# Minibinder variants against the bacterial FdxN element excision controlling factor protein

Target sequence: MDTSATYRNIIKQILLKYAQLRPSHGEIRLDVVFDEIRDRYALMQVGWDQGRRIRGNLIYITMQNEKIYIEYDGIEQGITKELILAGIPEQQIILAFLPEPLPALT

Starting binder sequence: EKSLKIWPSLIIKRKGRSQEGSIGEVIKYIKEKYPNASVDQLAKLLLEMLPDDDITEKNFRSIVEVFVNGDFRSFYDYVFKEYIKEE

Computed backbone of the complex, before any changes:
């Protein structure tokens, strides 16, 4: 199994694990949507919370050139540490929702 | 059986364009990167990282204060009430 196939499997397994959990708020179902041809991996939330419709993206990950782009991560615990523990090198993980480089602290 | 905590999703609007942002994740990340940063420093950083036509530095300071002084539920409810749900 090549590097991309290994990363692809890691991403899918982690998202499938999250899809089995129940959110702490509301009456929410979690669904995975995988496009392995274009390397697009999503966890979606669908349901109701406090009388409000909840339908949206919880995690969105893309892969290109063996780099893993976290486009969105709505999980309080965060997905990055889990990806690293599963074997994806930290330098291959890009937090695409943040500017590069981070502004200096002032 | 395990419960999952989901950050409130904030819509960042700039010059007629919108994108969805998980402000809780951004705050968590910059606190981990700058563990000794003050509330004021984090608010300035958020303003630079997430520019929005209507969200001011003072607004970000309030959001960060609730993040650091409260629990997850308090933060979720504050952001949801003030920035997501119209009253």
């Amino acid at each position: 199994m090549d590097t991309s196939a290994t990363y692809r499997n890691i991403i899918k397994q982690i998202l499938l694990k999250y899809a089995q959990l129940r959110p702490s708020h509301g009456e929410i179902r979690l669904d995975v949507v995988f496009d392995e041809i274009r390397d697009r991996y999503a966890l979606m939330q669908v349901g109701w919370d406090q009388g409000r419709r909840i339908r949206g993206n919880l995690i969105y990950i893309t892969m290109q050139n063996e780099k893993i782009y976290i486009e969105y991560d709505g999980i309080e615990q965060g997905i990055t540490k889990e990806l690293i523990l599963a074997g994806i090198p930290e330098q291959q993980i890009i937090l695409a929702f943040l500017p590069e480089p981070l502004p200096a602290l002032t | 059986e395990k419960s999952l905590k989901i950050w409130p999703s904030l819509i960042i609007k700039r010059k007629g364009r919108s994108q969805e942002g998980s402000i809780g994740e951004v705050i968590k990340y910059i606190k981990e990167k700058y563990p000794n940063a003050s509330v004021d420093q984090l608010a300035k950083l958020l303003l630079e990282m997430l520019p929005d036509d209507d969200i001011t530095e003072k607004n970000f300071r309030s959001i960060v204060e609730v993040f650091v002084n409260g629990d997850f539920r308090s933060f979720y409810d504050y952001v949801f009430k003030e920035y997501i749900k119209e009253e």

All structures and binding outcomes here are computed predictions, not measurements.

## Step 1: I6V

The starting design is the first baseline. Its loop residue I6 rests against target P23 and L58. For predicted binding to the target, I6V is neutral. Valine reaches the same residues, so the extra carbon of isoleucine appears dispensable. The baseline keeps I6.

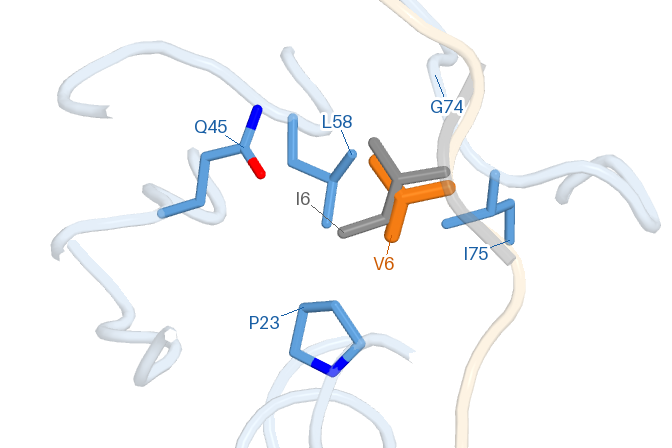
Binder I6V near target P23, L58 and I75, with the old side chain in gray, the new one in orange and target residues in blue. Only one of the repeated predictions is pictured each time, with dashes for its possible hydrogen bonds; the discussion ignores those that don't recur across predictions.

## Step 2: L4V

In the same binder loop, L4 nestles among target Y18, L21 and I75, while its backbone hydrogen-bonds to target R22 and S24. The predicted effect of L4V, judged against the baseline, is neutral. Valine loses a hydrogen bond to S24 but preserves the backbone pairing and hydrophobic contacts, which probably matter more. L4 stays.

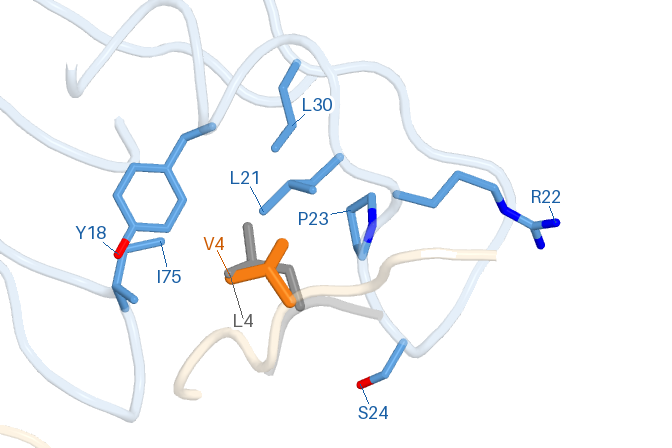
Binder L4V with target Y18, L21, R22, S24 and I75.

## Step 3: K44Q

K44, in binder helix 2, only grazes target T106. Modeling suggests that, upon K44Q, the binder loses affinity. The variant cannot be placed reliably, and so faint an original contact does not explain the loss. K44 stays.

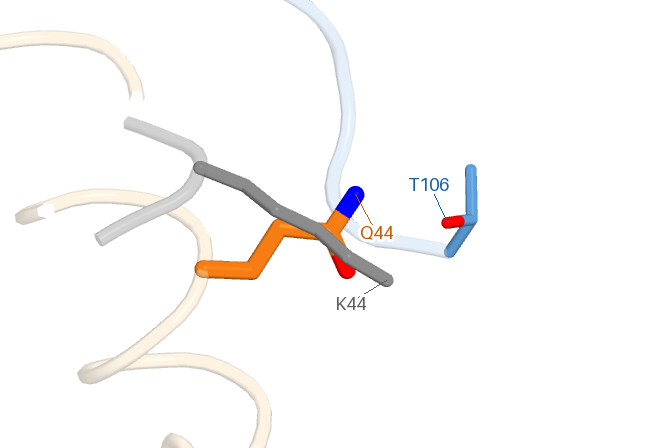
Binder K44Q beside target T106.

## Step 4: K5Q, Q41N and M49R

Binder loop residue K5 lies against target E76 and pairs with its backbone. In helix 2, Q41 brushes target L105 and T106, and M49 contacts target P99, L102 and P103. Compared with the baseline, predicted binding is weaker. The bound arrangement is uncertain. A charged arginine may suit the nonpolar surroundings of M49 poorly, but its effect cannot be separated from the others. None is kept.

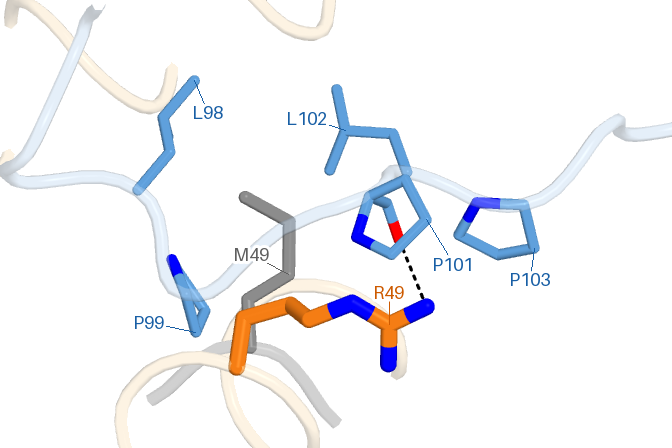
Binder M49R with target L98, P99, L102 and P103.

## Step 5: F72Y

F72, in binder helix 4, leans on target H25 and E76. For modeled binding, F72Y is neutral. Tyrosine keeps these partners, suggesting that either aromatic ring serves. Binder L45 also reaches target L105, and binder F80 reaches target Q50, without evident benefit. F72 stays.

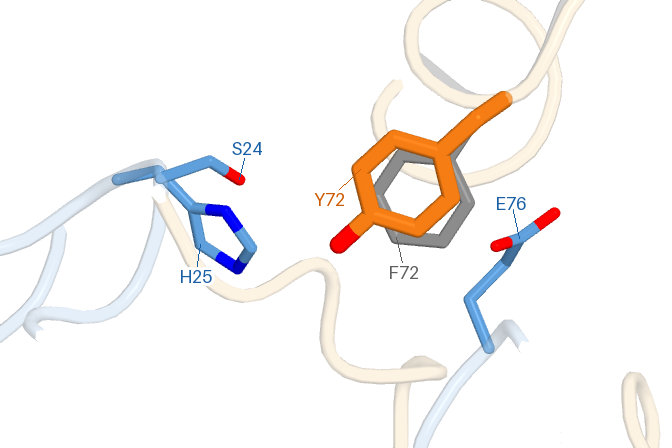
Binder F72Y with target S24, H25 and E76.

## Step 6: Y76F, F80Y and K85L

In binder helix 4, Y76 touches target H25 and hydrogen-bonds to target D49. F80 lies against target R52, which binder loop residue K85 only skims. The effect of these replacements, judged against the baseline, is a reduction in predicted binding. No dependable complex emerges. Phenylalanine lacks the hydroxyl that bonds to D49, a plausible cause, though the other replacements may contribute. The baseline is unchanged.

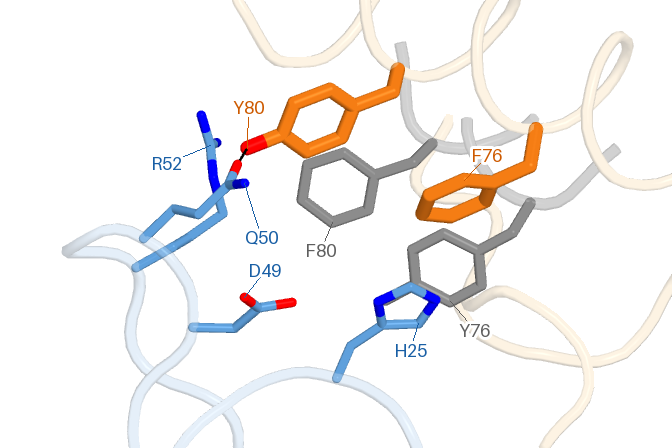
Binder Y76F and F80Y with target H25, D49, Q50 and R52.

## Step 7: E32W

E32, in binder helix 1, makes marginal contact with target K81. Modeling suggests that E32W costs the binder affinity. The position of the tryptophan is uncertain, but it may be too bulky here, or the glutamate may supply a useful attraction to the lysine. E32 stays.

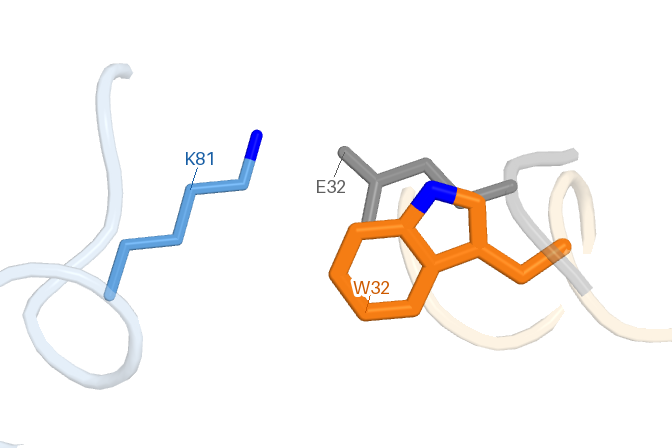
Binder E32W near target K81, with the variant laid onto the earlier design's pose.

## Step 8: Y34Q

Binder loop residue Y34 hydrogen-bonds to the backbone of target P103 and rests on target L105. Against the baseline, Y34Q is predicted to bind more weakly. Its contacts cannot be assigned with confidence. Glutamine can form hydrogen bonds, but probably lacks the reach and flat packing surface of tyrosine. Y34 stays.

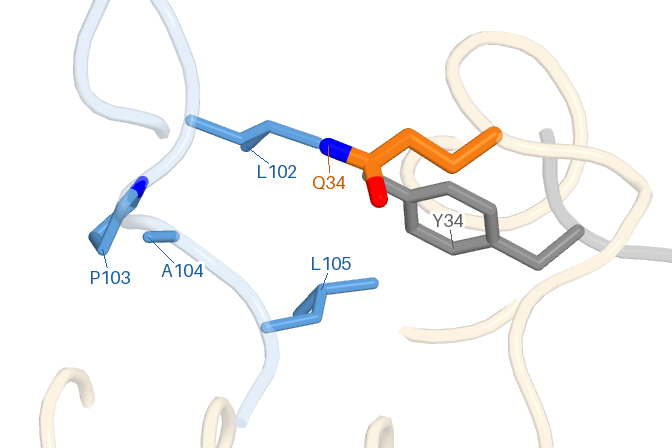
Binder Y34Q with target L102, P103, A104 and L105.

## Step 9: S3R and L50Y

Both positions lie in binder loops: S3 touches target S24, and L50 has no consistent target partner. For predicted binding, the pair is highly beneficial. R3 extends along target R22, P23 and S24 and hydrogen-bonds to the P23 backbone, despite the like charge of R22. Y50 hydrogen-bonds to the backbone of target F97.

Binder I11, R14 and Q19 gain contacts with target Y72, P99 and F97, respectively, while binder S9 and S22 lose their hydrogen bonds to the target. The longer side chains probably help by reaching unused backbone groups, but neither can be credited alone. Both enter the baseline.

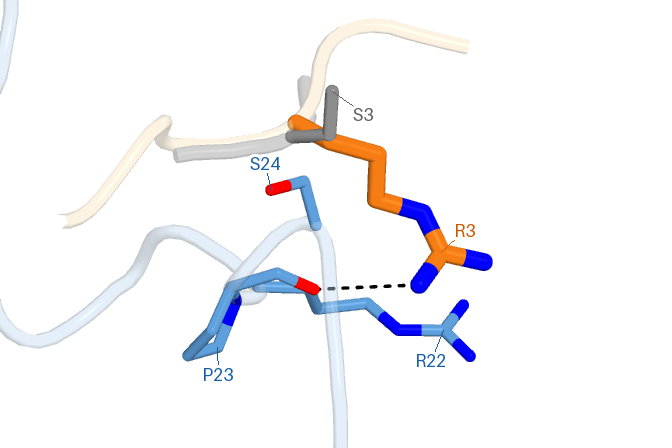
Binder S3R with target R22, P23 and S24.

## Step 10: I6Y and K85N

Binder I6 sits against target P23 and L58, while K85, in the loop at the other end of the binder, grazes target Q50. The effect on computed binding, judged against the new baseline, is a large reduction. The variant has no trustworthy placement. Since valine is tolerated at position 6, tyrosine may overfill a site suited to smaller aliphatic groups, although K85N could share the blame. Neither is kept.

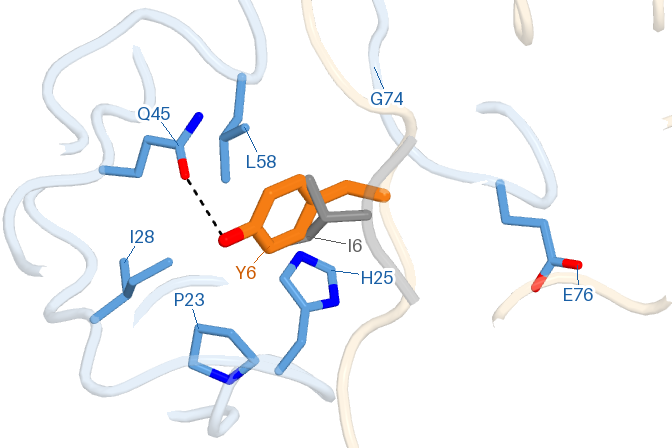
Binder I6Y with target P23, H25, Q45 and L58.

## Step 11: Y34V

Binder Y34 still bonds to the target P103 backbone and contacts target L105. Modeling suggests that, upon Y34V, the binder loses a great deal of affinity. Valine still touches L105 but cannot make the hydrogen bond. Binder I11, Q19 and A37 also lose contacts, and a new salt bridge from binder E32 to target K81 does not compensate. Together with Y34Q, this suggests that the site needs a hydroxyl held out on a ring. Y34 stays.

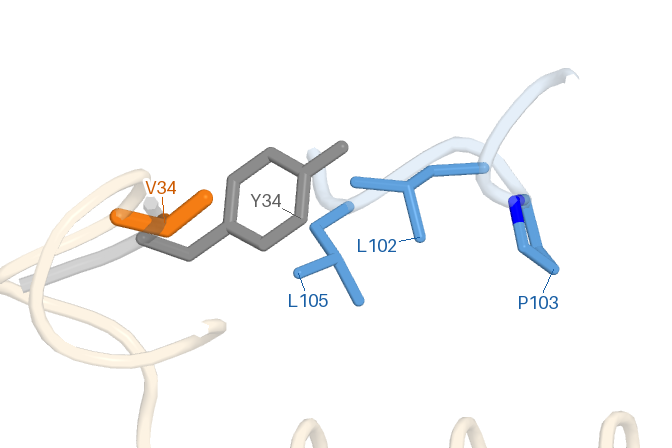
Binder Y34V with target L102, P103 and L105.

## Step 12: E25R, R73D and E87Q

E25, in binder helix 1, contacts target D73 and F97 and bonds to the D73 backbone, bringing negative charges together. Binder R73, in helix 4, skims target S24 and H25, and terminal E87 has no lasting contact. Compared with the baseline, the variant is predicted to bind more strongly.

R25 forms a salt bridge with target D73, keeps the contact with F97 and reaches target G78. The new binder D73 and Q87 only brush target H25 and R52, respectively. Turning repulsion into attraction is the likeliest explanation, though E25R is not tested alone. All three replacements enter the baseline.

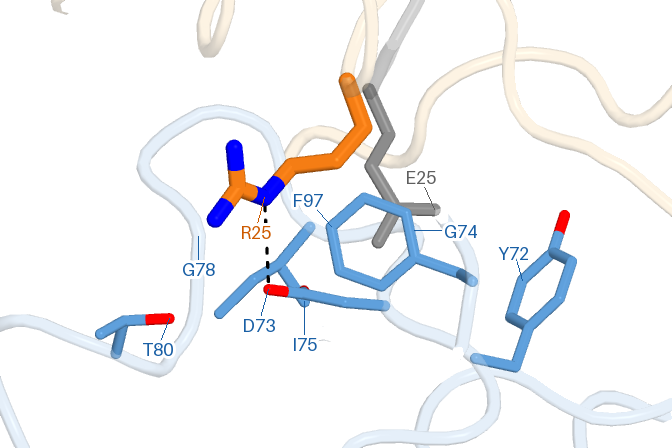
Binder E25R with target D73, G78, T80 and F97.

## Step 13: G21I

G21, in binder strand 2, is just within reach of target Y72. For predicted binding, G21I is highly beneficial. Isoleucine also hardly touches Y72, so direct contact does not explain the gain. Hydrogen bonds appear or return from binder S22 to the target D73 backbone, binder R25 to target T80, and binder Y50 to the target F97 backbone, while binder V26, K28 and Y29 lose some packing. A β-branched residue in place of flexible glycine may steady the strand and its neighbors. G21I enters the baseline.

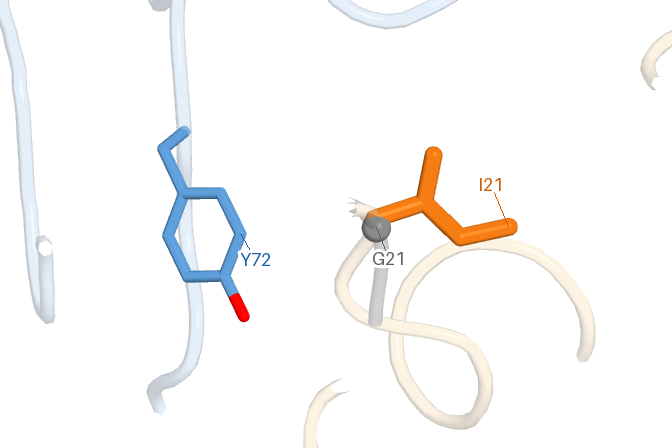
Binder G21I beside target Y72.

## Step 14: L45R, E48P and F72Y

L45 and E48, in binder helix 2, both lie against target P103, and binder F72 contacts target H25 and E76. The predicted effect, judged against the baseline, is a large reduction in binding. R45 shifts to target L105, P48 makes no steady contact, and binder Y72 retains only target E76. Binder R25, K28 and K33 lose contacts too.

F72Y alone is neutral in step 5, so the helix 2 replacements are the likelier cause: both give up P103, and proline tends to disrupt helices. None is kept.

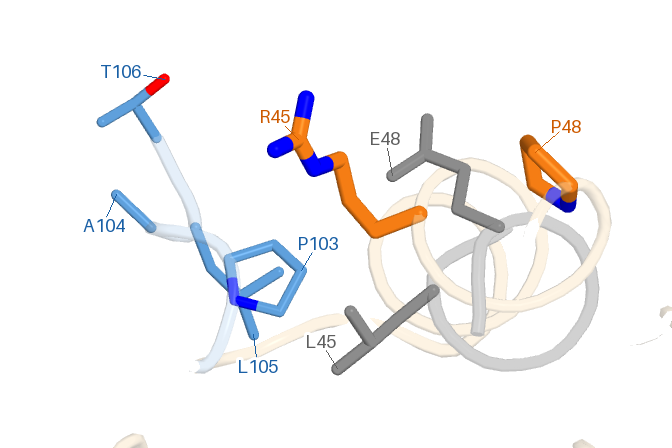
Binder L45R and E48P with target P103, A104, L105 and T106.

## Step 15: K33R

K33, in binder helix 1, rests against target L102. Modeling suggests that, upon K33R, the binder retains its affinity. Arginine has no consistent target partner, implying that the L102 contact contributes little. K33 stays.

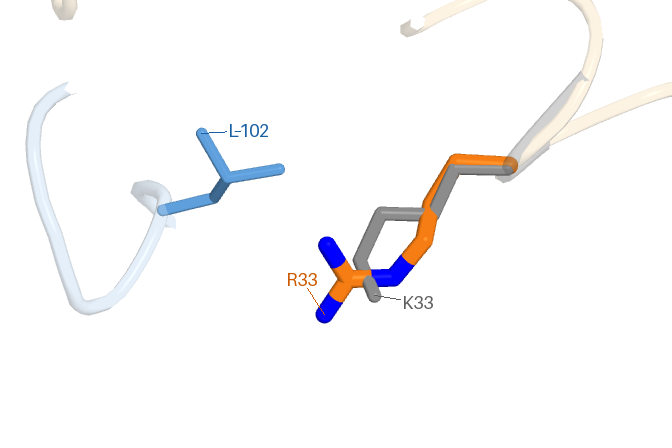
Binder K33R beside target L102.

## Step 16: Q41K and Y76L

Binder Q41, in helix 2, now lies against target L105. Binder Y76, in helix 4, touches target H25 and bonds to target D49. Against the baseline, predicted binding is far weaker. The variant's bound geometry is unresolved. Like Y76F, Y76L removes the hydroxyl that reaches D49, and it also removes the ring. That may explain the loss, but Q41K cannot be excluded. Neither is kept.

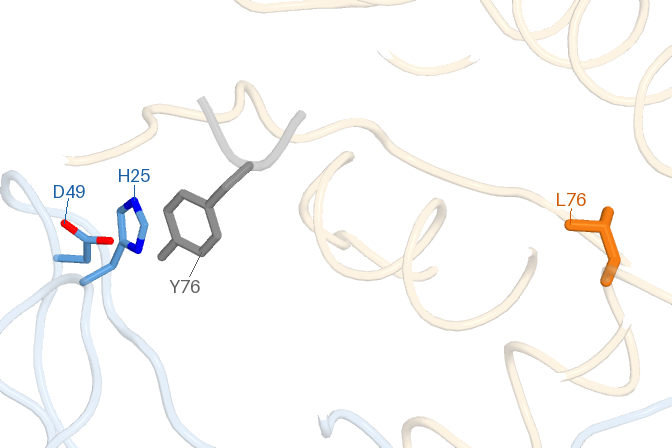
Binder Y76L near target H25 and D49, with the variant superimposed on the earlier design's pose.

## Overall best: S3R, G21I, E25R, L50Y, R73D and E87Q

The top-ranked variant carries the replacements from steps 9, 12 and 13. It is predicted to bind far better than the start, and its interface is modeled with confidence.

Final binder sequence: EKRLKIWPSLIIKRKGRSQEISIGRVIKYIKEKYPNASVDQLAKLLLEMYPDDDITEKNFRSIVEVFVNGDFDSFYDYVFKEYIKEQ

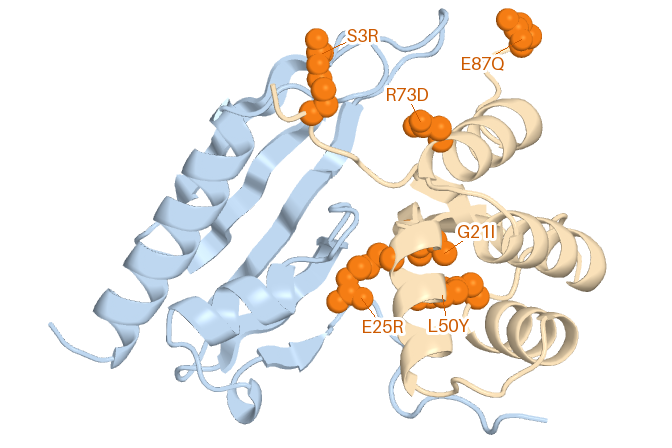
The whole final complex, with the target in pale blue, the binder in pale orange and side chains that differ from the start as orange spheres.

## What the predictions favor

The predictions favor an N-terminal binder loop whose residues 4, 5 and 7 pair with the backbone of target R22, S24, E76 and G74. Positions 4 and 6 suit aliphatic side chains, with valine sufficient at either. Binder R3 and Y50, both able to reach target backbone groups, are favored as a pair.

Near target Y72 and D73, the models prefer isoleucine to glycine at binder position 21, the only gain traced to a single replacement. They also appear to prefer a positive side chain at binder position 25, facing the aspartate.

The target's proline- and leucine-rich tail is held by binder Y34, L45, E48 and M49, and tyrosine at 34 outranks both glutamine and valine. In binder helix 4, position 72 accepts phenylalanine or tyrosine, while position 76 seems to need tyrosine to bond with target D49.

Single replacements argue against K44Q, E32W and the loss of Y34. Less directly, grouped replacements suggest avoiding a large ring at binder position 6, arginine at 45 or 49, proline within helix 2, and removal of the Y76 hydroxyl.